A valine in a loop sat at the heart of our site, on the S subunit of methylaspartate mutase. The binder was a helical miniprotein of 93 residues.

Here is the target: MKVVTGVVGNDIHVVANRLIELSLNARGFEVFNLGVNTYLEEFFDAVVETGADILLISSLNGEAEGWSREIKLLKSKYKNLDNLVMMIGGNLVVGSADAETIIPKYKNYGFDLVFHQVDLNTGLDTLEEFLKERNK

And here is the starting binder: SMSPAELARRLKELLAAVDEVGGDQDKIIRLLKKAGVYAGLARSEFTPEEIEAWDLAGEATQKLVANYREDAETFVEQAKEILRKMIAIAESR

The two are predicted to dock like this:
């Protein structure tokens, strides 16, 4: 399966970006890593160009909500993305915001999988379980 | 999948486009990210050694994005050097 990944917005967490790529490769995914400082249109353009099955967006600076509100509308301007699995992970908000309110909010923005301050291996295990259920 | 010859052709188009965007660093970064996508589409055509050299070019792109965009002329020349290295790898096949 093909994954497009990157760090969204004005966010330069290079080490985390490389760890995500290496972990996906080790699990047998074909990875297209756009790197840091990536914007929403670039993500969707790459998904179309590659035929990716999964979009994994990383956000580590706590500014994820600002662009997430518009992601559903932007996605709707592209063709053939109905089966795209959309995942977001990292440090999605600043401070002590309640995780129980964060997850439903981001699912409502259009993400199938939402991970706030969740260990990478746990997040990727959950992704693999999700993909098994979809492919039944 | 993309052949090495097709990759080299597309990368040369991106290299030429760097001159056309007038030093606009955001547009140049978009060109470099497209180069990475094309390279990924051709990845199965390359040896592990070629892939390792490729990953070093990708690391240079991330460093350029993250830390060293203060001098426009240096930024443009570094972006071109990344693309030239990728072209050399593609043409080595």
């Amino acid at each position: 399966m093909k994954v497009v990944t990157g760090v969204v917005g004005n966010d330069i967490h290079v080490v985390a970006n490389r760890l995500i790529e290496l972990s996906l490769n080790a699990r047998g995914f074909e990875v297209f890593n756009l790197g840091v400082n990536t914007y929403l249109e670039e993500f969707f353009d790459a998904v179309v160009e590659t035929g990716a099955d999964i979009l994994l967006i990383s956000s580590l600076n706590g500014e994820a909500e600002g662009w997430s509100r518009e992601i559903k509308l932007l996605k709707s301007k592209y063709k053939n993305l109905d089966n795209l699995v959309m995942m977001i992970g990292g440090n999605l908000v600043v401070g002590s915001a309640d995780a129980e309110t964060i997850i439903p909010k981001y699912k409502n923005y259009g993400f199938d999988l939402v991970f706030h301050q969740v260990d990478l291996n746990t997040g990727l295990d959950t992704l693999e379980e999700f993909l098994k259920e979809r492919n039944k | 999948s993309m052949s090495p010859a097709e990759l080299a052709r597309r990368l040369k188009e991106l290299l030429a486009a760097v001159d056309e965007v007038g030093g606009d660093q955001d547009k140049i970064i978009r060109l470099l990210k497209k180069a990475g996508v094309y390279a990924g589409l051709a990845r199965s055509e390359f040896t592990p050694e070629e892939i390792e050299a490729w990953d070093l070019a990708g690391e240079a792109t991330q460093k350029l994005v993250a830390n060293y965009r203060e001098d426009a002329e240096t930024f443009v020349e570094q972006a071109k050097e990344i693309l030239r290295k990728m072209i050399a790898i593609a043409e080595s096949r």

That valine was target Val36. From binder helix 3, Val65 rested against it and Gln62 hydrogen-bonded to its backbone. Binder helix 2 met the same loop, a strand and a helix, while helix 1 reached target Glu49. Every structure and binding effect here was computed, not measured. Each round altered the best binder so far, which I'll call the parent.

## Round 1: Gly40Gln and Lys85Phe

Binder Gly40, in helix 2, grazed target Glu30 and Phe32, while Lys85, in helix 4, had no lasting contact. Had the binder taken on both replacements, the predicted result would have been a large loss of binding. No reliable complex emerged, so contacts could not explain why.

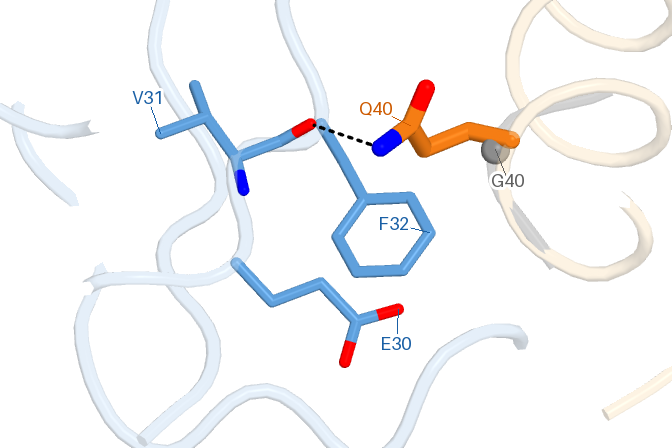
Gly40Gln beside target Glu30, Val31 and Phe32, with the old residue gray, the new one orange and the target blue. Throughout, dashed lines are the polar contacts of just the one model drawn; some don't hold up in repeat predictions, and the text doesn't count them.

## Round 2: Arg10His and Glu59Asp

Binder Arg10, in helix 1, formed a salt bridge with target Glu49, and Glu59, in helix 3, brushed target Arg18. The predicted outcome was little change in affinity, so the parent stayed. Neither new residue held the target, and binder Lys33 and Val37 let go of target Asn37 and Glu49, respectively. Why this cost so little was unclear.

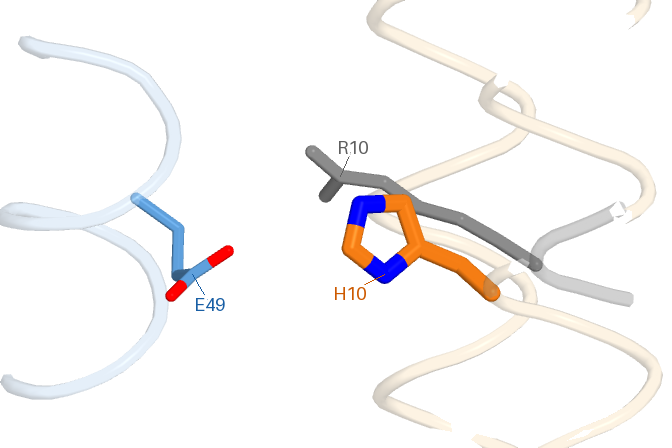
Arg10His beside target Glu49.

## Round 3: Gly40Gln and Gln62Glu

Binder Gly40 lay just within reach of the target's strand, and Gln62 bonded to the backbone of target Val36. These replacements left the modelled binder about as potent as the parent, and were not kept. Gln40 leaned on target Phe32 and Glu62 paired with target Arg18, perhaps offsetting packing lost by binder Val37 and Val65.

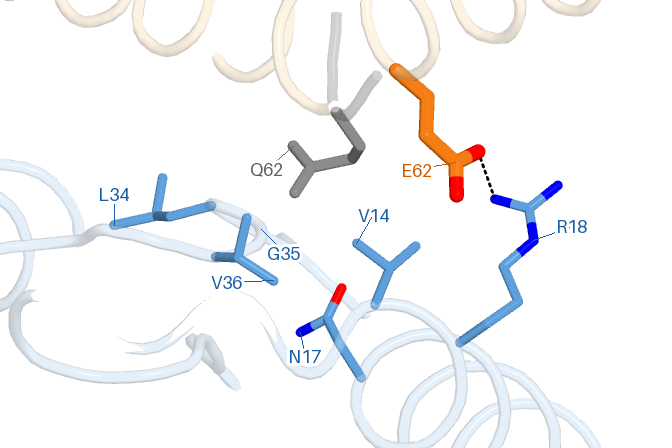
Gln62Glu among target Asn17, Arg18 and Val36.

## Round 4: Ser44Asp

Binder Ser44, in helix 2, had no regular partner on the target. With aspartate there, predicted binding was about the same, and the parent stood. Aspartate found no partner either, which probably explained the indifference.

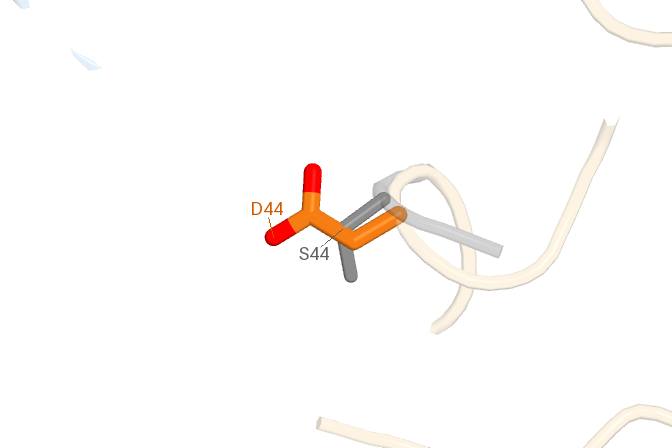
Ser44Asp, with no target residue near enough to draw.

## Round 5: Gln62Glu and Lys85Phe

Binder Gln62 held the target's loop, whereas Lys85 stood outside the interface. The prediction was a steep loss of affinity, with no dependable binding arrangement. Since Gln62Glu and Gly40Gln had been tolerated together, suspicion fell on Lys85Phe, though it was not tested alone.

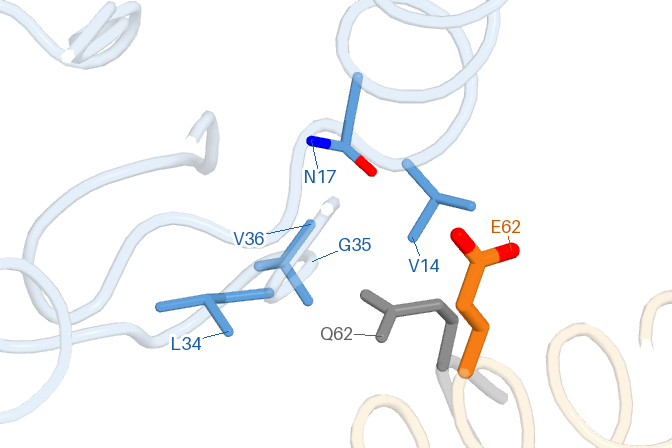
Gln62Glu near target Asn17, Gly35 and Val36.

## Round 6: Ala66Val

Binder Ala66, in helix 3, only skimmed target Ile12 and Val14. Valine rendered the binder more potent in the prediction, and this became the parent. Val66 packed against target Ile12, binder Lys33 settled against target Leu34, and binder Gln62 gained a hydrogen bond to target Asn17. The larger nonpolar side chain likely seated the helix more snugly.

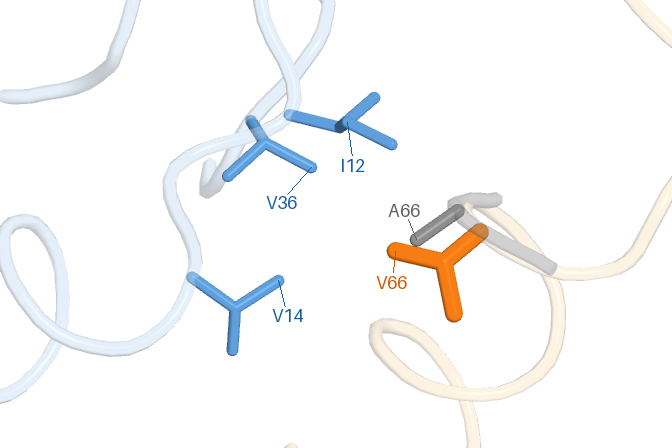
Ala66Val beside target Ile12, Val14 and Val36.

## Round 7: Lys33Met

Binder Lys33, in helix 2, hydrogen-bonded to target Thr38 and to the backbone of target Leu34, Val36 and Asn37. Had methionine taken its place, the expected result would have been a severe loss of binding. The variant could not be placed with confidence. Methionine offers similar length but no charged amino group, which the loop's oxygens probably needed.

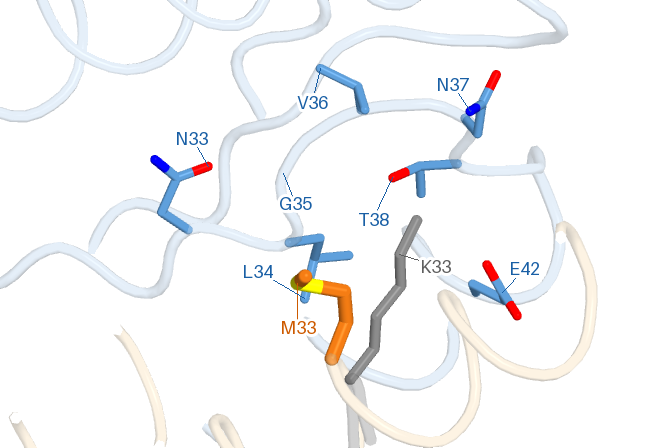
Lys33Met beside target Leu34, Val36, Asn37 and Thr38.

## Round 8: Lys33Asp and Gly40Trp

Binder Lys33 gripped the target's loop, and Gly40 hardly met its strand. The computed outcome was a large drop in affinity, without a trustworthy complex. Aspartate could have repelled the loop's oxygens and tryptophan could have crowded the strand, but their effects were inseparable.

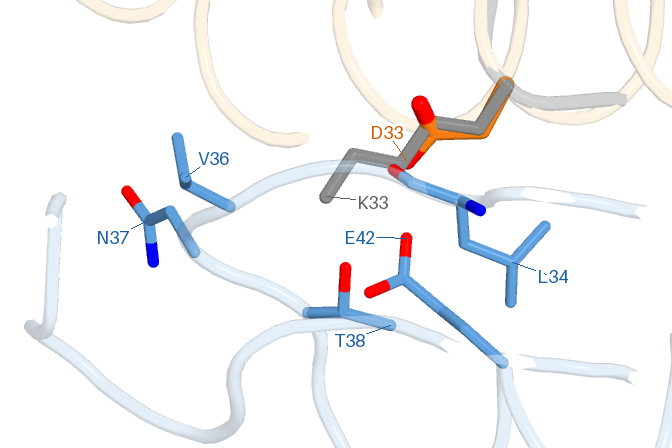
Lys33Asp laid onto the parent's pose, near target Leu34, Val36, Asn37 and Thr38.

## Round 9: Val76Ser and Lys85Phe

Binder Val76 and Lys85, both in helix 4, made no persistent target contact. The pair left the binder less potent than the parent, as modelled. Neither new residue engaged the target, but binder Lys33 lost its packing against target Leu34, suggesting an indirect effect through the binder's fold.

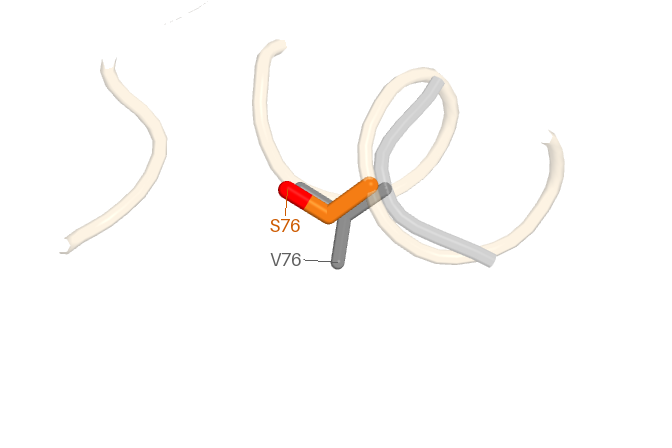
Val76Ser, with no target residue in drawing range.

## Round 10: Arg30Gln and Tyr68Lys

Binder Arg30, in helix 2, lay against target Glu42 and formed a salt bridge with it, while Tyr68, in a loop, grazed target Asn37. When the binder took on both replacements, predicted binding improved, and both were carried forward. Gln30 kept the packing without the bridge, and Lys68 hydrogen-bonded to target Asn37. That bond may have helped, though neither replacement was isolated.

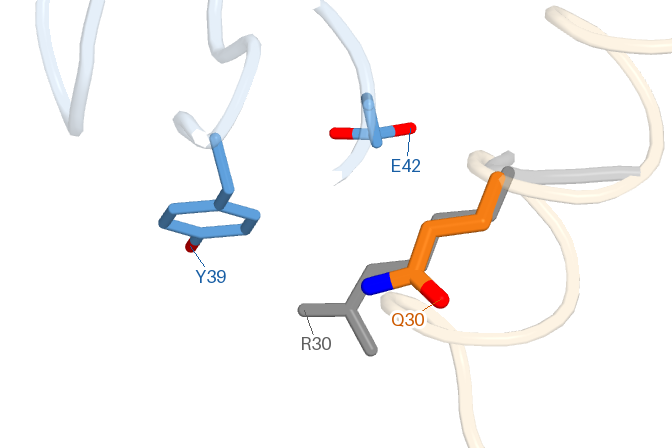
Arg30Gln beside target Tyr39 and Glu42.

## Round 11: Val37Ala and Val65Lys

Binder Val37, in helix 2, rested on target Glu49, and Val65 now rested on target Asn37. The predicted outcome was a heavy loss of affinity, with no convincing complex. Alanine may have left a gap, or lysine may have forced bulk and charge against the loop.

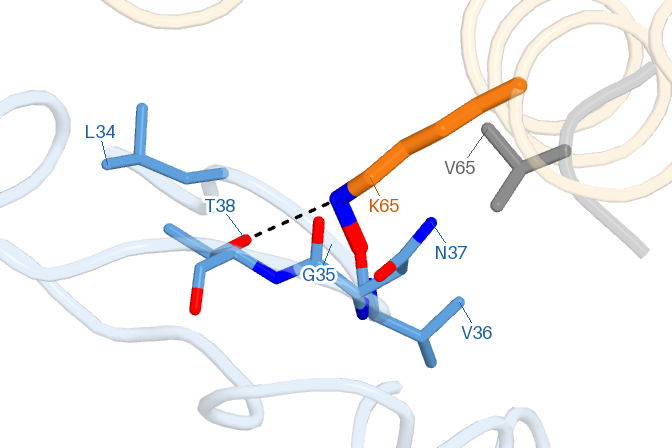
Val65Lys beside the target loop from Leu34 to Thr38.

## Round 12: Gln30Leu and Gln62Tyr

Binder Gln30 leaned on target Glu42, while Gln62 touched target Gly35 and bonded to target Asn17 and Val36. These replacements were predicted to make the binder less potent. Leu30 kept its packing, and Tyr62 spread across target Val14, Asn17, Gly35 and Val36, still bonding to Asn17. Salt bridges even appeared elsewhere. But the backbone bonds from binder position 62 to target Val36 and from binder Lys33 to target Leu34 vanished, possibly signalling a poorer fit on the loop.

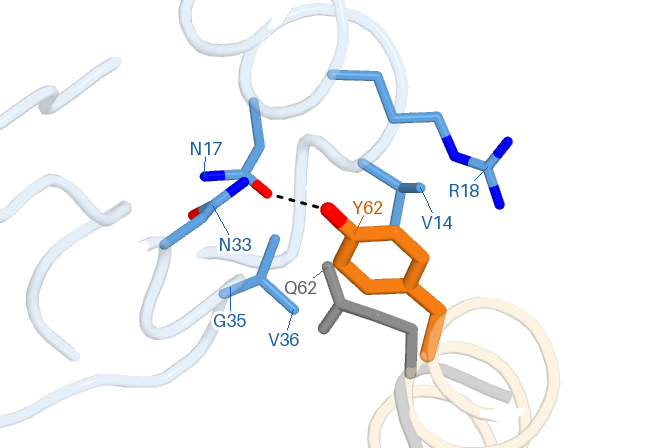
Gln62Tyr among target Val14, Asn17, Gly35 and Val36.

## Round 13: Lys33Thr

In the parent, binder Lys33 still reached the backbone of the target's loop. Had it become threonine, computed binding would have fallen sharply. No credible complex formed. Threonine can donate a hydrogen bond, but it presumably lacked the necessary reach and charge.

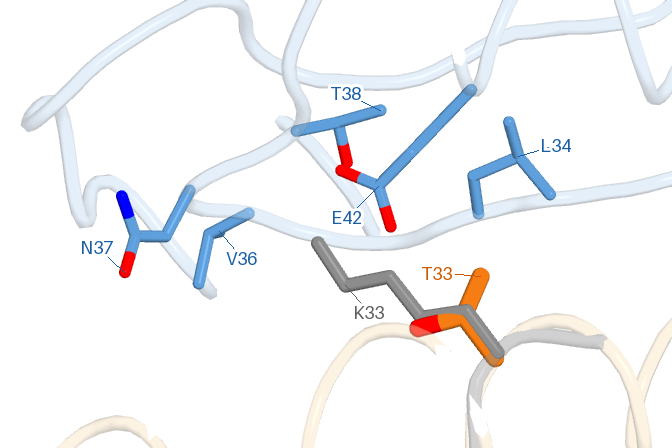
Lys33Thr laid onto the parent's pose, near target Leu34, Val36, Asn37 and Thr38.

## Round 14: Arg10Lys and Lys33Glu

Binder Arg10 paired with target Glu49, and Lys33 held the target's loop. The forecast was a large loss of affinity, and the binder's placement became uncertain. Arg10Lys preserved a charge whereas Lys33Glu reversed one, making the latter the likelier cause.

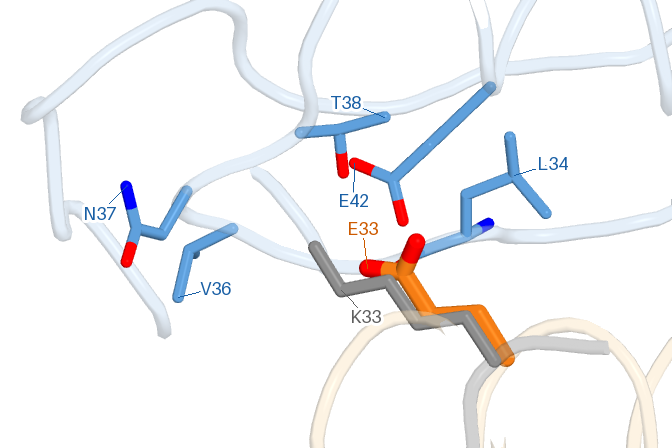
Lys33Glu overlaid on the parent's pose, near target Leu34, Val36, Asn37 and Thr38.

## Round 15: Arg10Ala

Here binder Arg10, the salt-bridge partner of target Glu49, changed alone. Alanine rendered the modelled binder less potent. The bridge disappeared, as did the packing of binder Tyr38 on that glutamate. Since the histidine variant of an earlier parent had lost the bridge harmlessly, side-chain bulk may have mattered too.

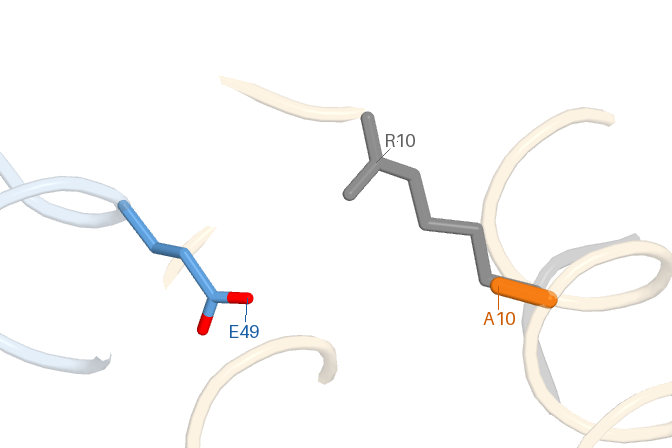
Arg10Ala beside target Glu49.

## Round 16: Lys33Glu

Binder Lys33, donor to the target's loop, now changed with Arg10 intact. With glutamate there, the predicted result was again a severe loss of binding, and no reliable complex. This replacement alone was therefore enough, probably because it set a negative charge against backbone oxygens.

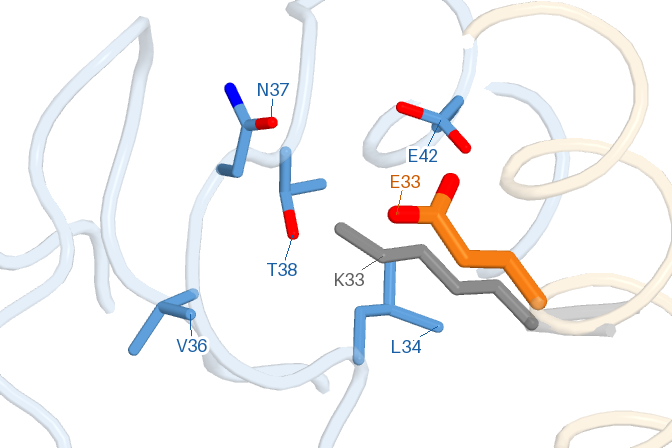
Lys33Glu overlaid on the parent's pose, beside target Val36, Asn37, Thr38 and Glu42.

## Round 17: Val76Thr

Binder Val76 sat outside the interface. The predicted outcome was essentially unchanged affinity, and the parent remained. Threonine also stayed clear of the target, and its similar branched shape likely disturbed little.

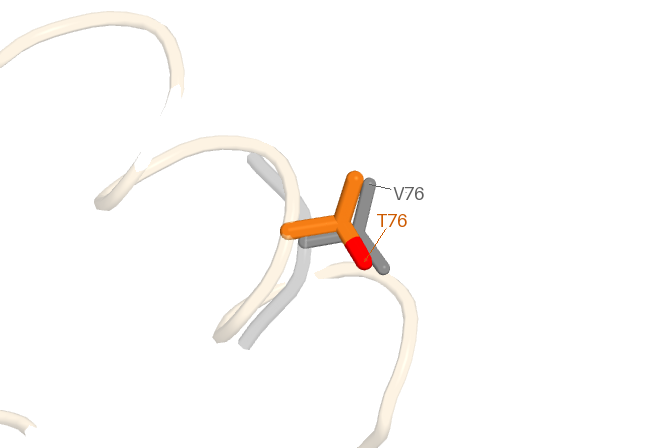
Val76Thr, with no target residue close enough to show.

## Round 18: Lys12Arg and Gln62Glu

Binder Lys12, in helix 1, had no stable target partner, while Gln62 engaged target Asn17, Gly35 and Val36. The pair left the binder about equally potent in the prediction, and was not kept. Arg12 stayed unengaged. Glu62 traded the old contacts for packing on target Val14 and a salt bridge to target Arg18, apparently an even exchange.

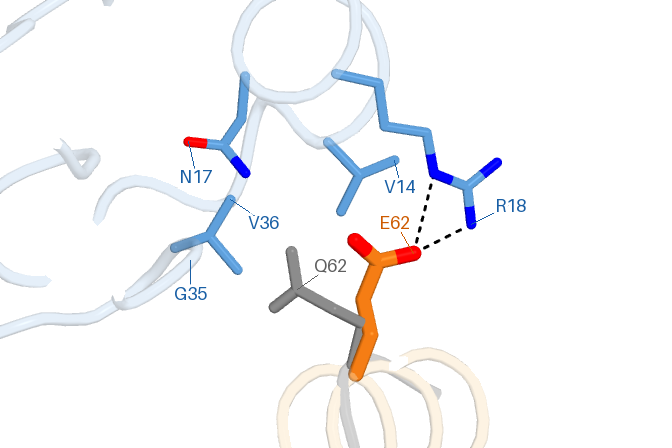
Gln62Glu among target Val14, Asn17, Arg18 and Val36.

## Round 19: Leu41Lys and Trp54Phe

Binder Leu41, in helix 2, lay against target Phe32 and Thr50, while Trp54, in helix 3, made no sustained contact. When the binder took on both, predicted binding improved, and both were kept. Lys41 packed against target Phe32 and Glu49, forming a salt bridge with the glutamate and a hydrogen bond to its backbone. Phe54 stayed off the target, so lysine was the plausible contributor, though it was not tested alone.

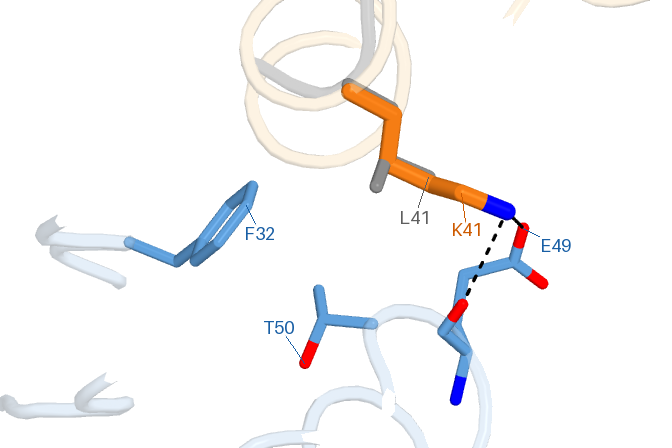
Leu41Lys beside target Phe32, Glu49 and Thr50.

## The design and its target

That variant was the best overall. It carried Arg30Gln, Leu41Lys, Trp54Phe, Ala66Val and Tyr68Lys, and was predicted to bind far better than the start, through a confidently modelled interface.

Here is its sequence: SMSPAELARRLKELLAAVDEVGGDQDKIIQLLKKAGVYAGKARSEFTPEEIEAFDLAGEATQKLVVNKREDAETFVEQAKEILRKMIAIAESR

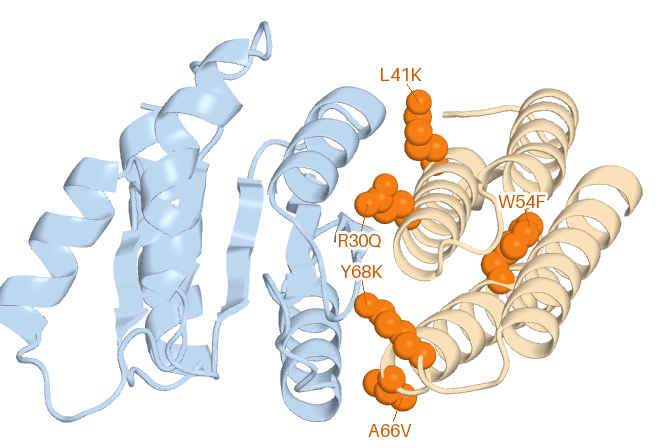
The whole final complex, with the target pale blue, the binder pale orange and side chains that differ from the start as orange spheres.

So what did this target want? Above all, the predictions favored lysine at binder position 33, donating hydrogen bonds to the target loop from Leu34 to Thr38. Nearby on the binder, they accepted glutamine or glutamate at 62 and preferred valine to alanine at 66, although its packing on target Ile12 was not evident in the final complex. They also favored glutamine at 30 together with lysine at 68.

Around target Glu49, the favored binder offered positive charge from Arg10 and Lys41, the latter introduced with Phe54, and packing from Val37 and Tyr38.

The predictions argued against every tested replacement of binder Lys33 and against alanine at 10. They also disfavored Val37Ala with Val65Lys, Gln30Leu with Gln62Tyr, and every pair containing Lys85Phe, even though that position lay outside the interface.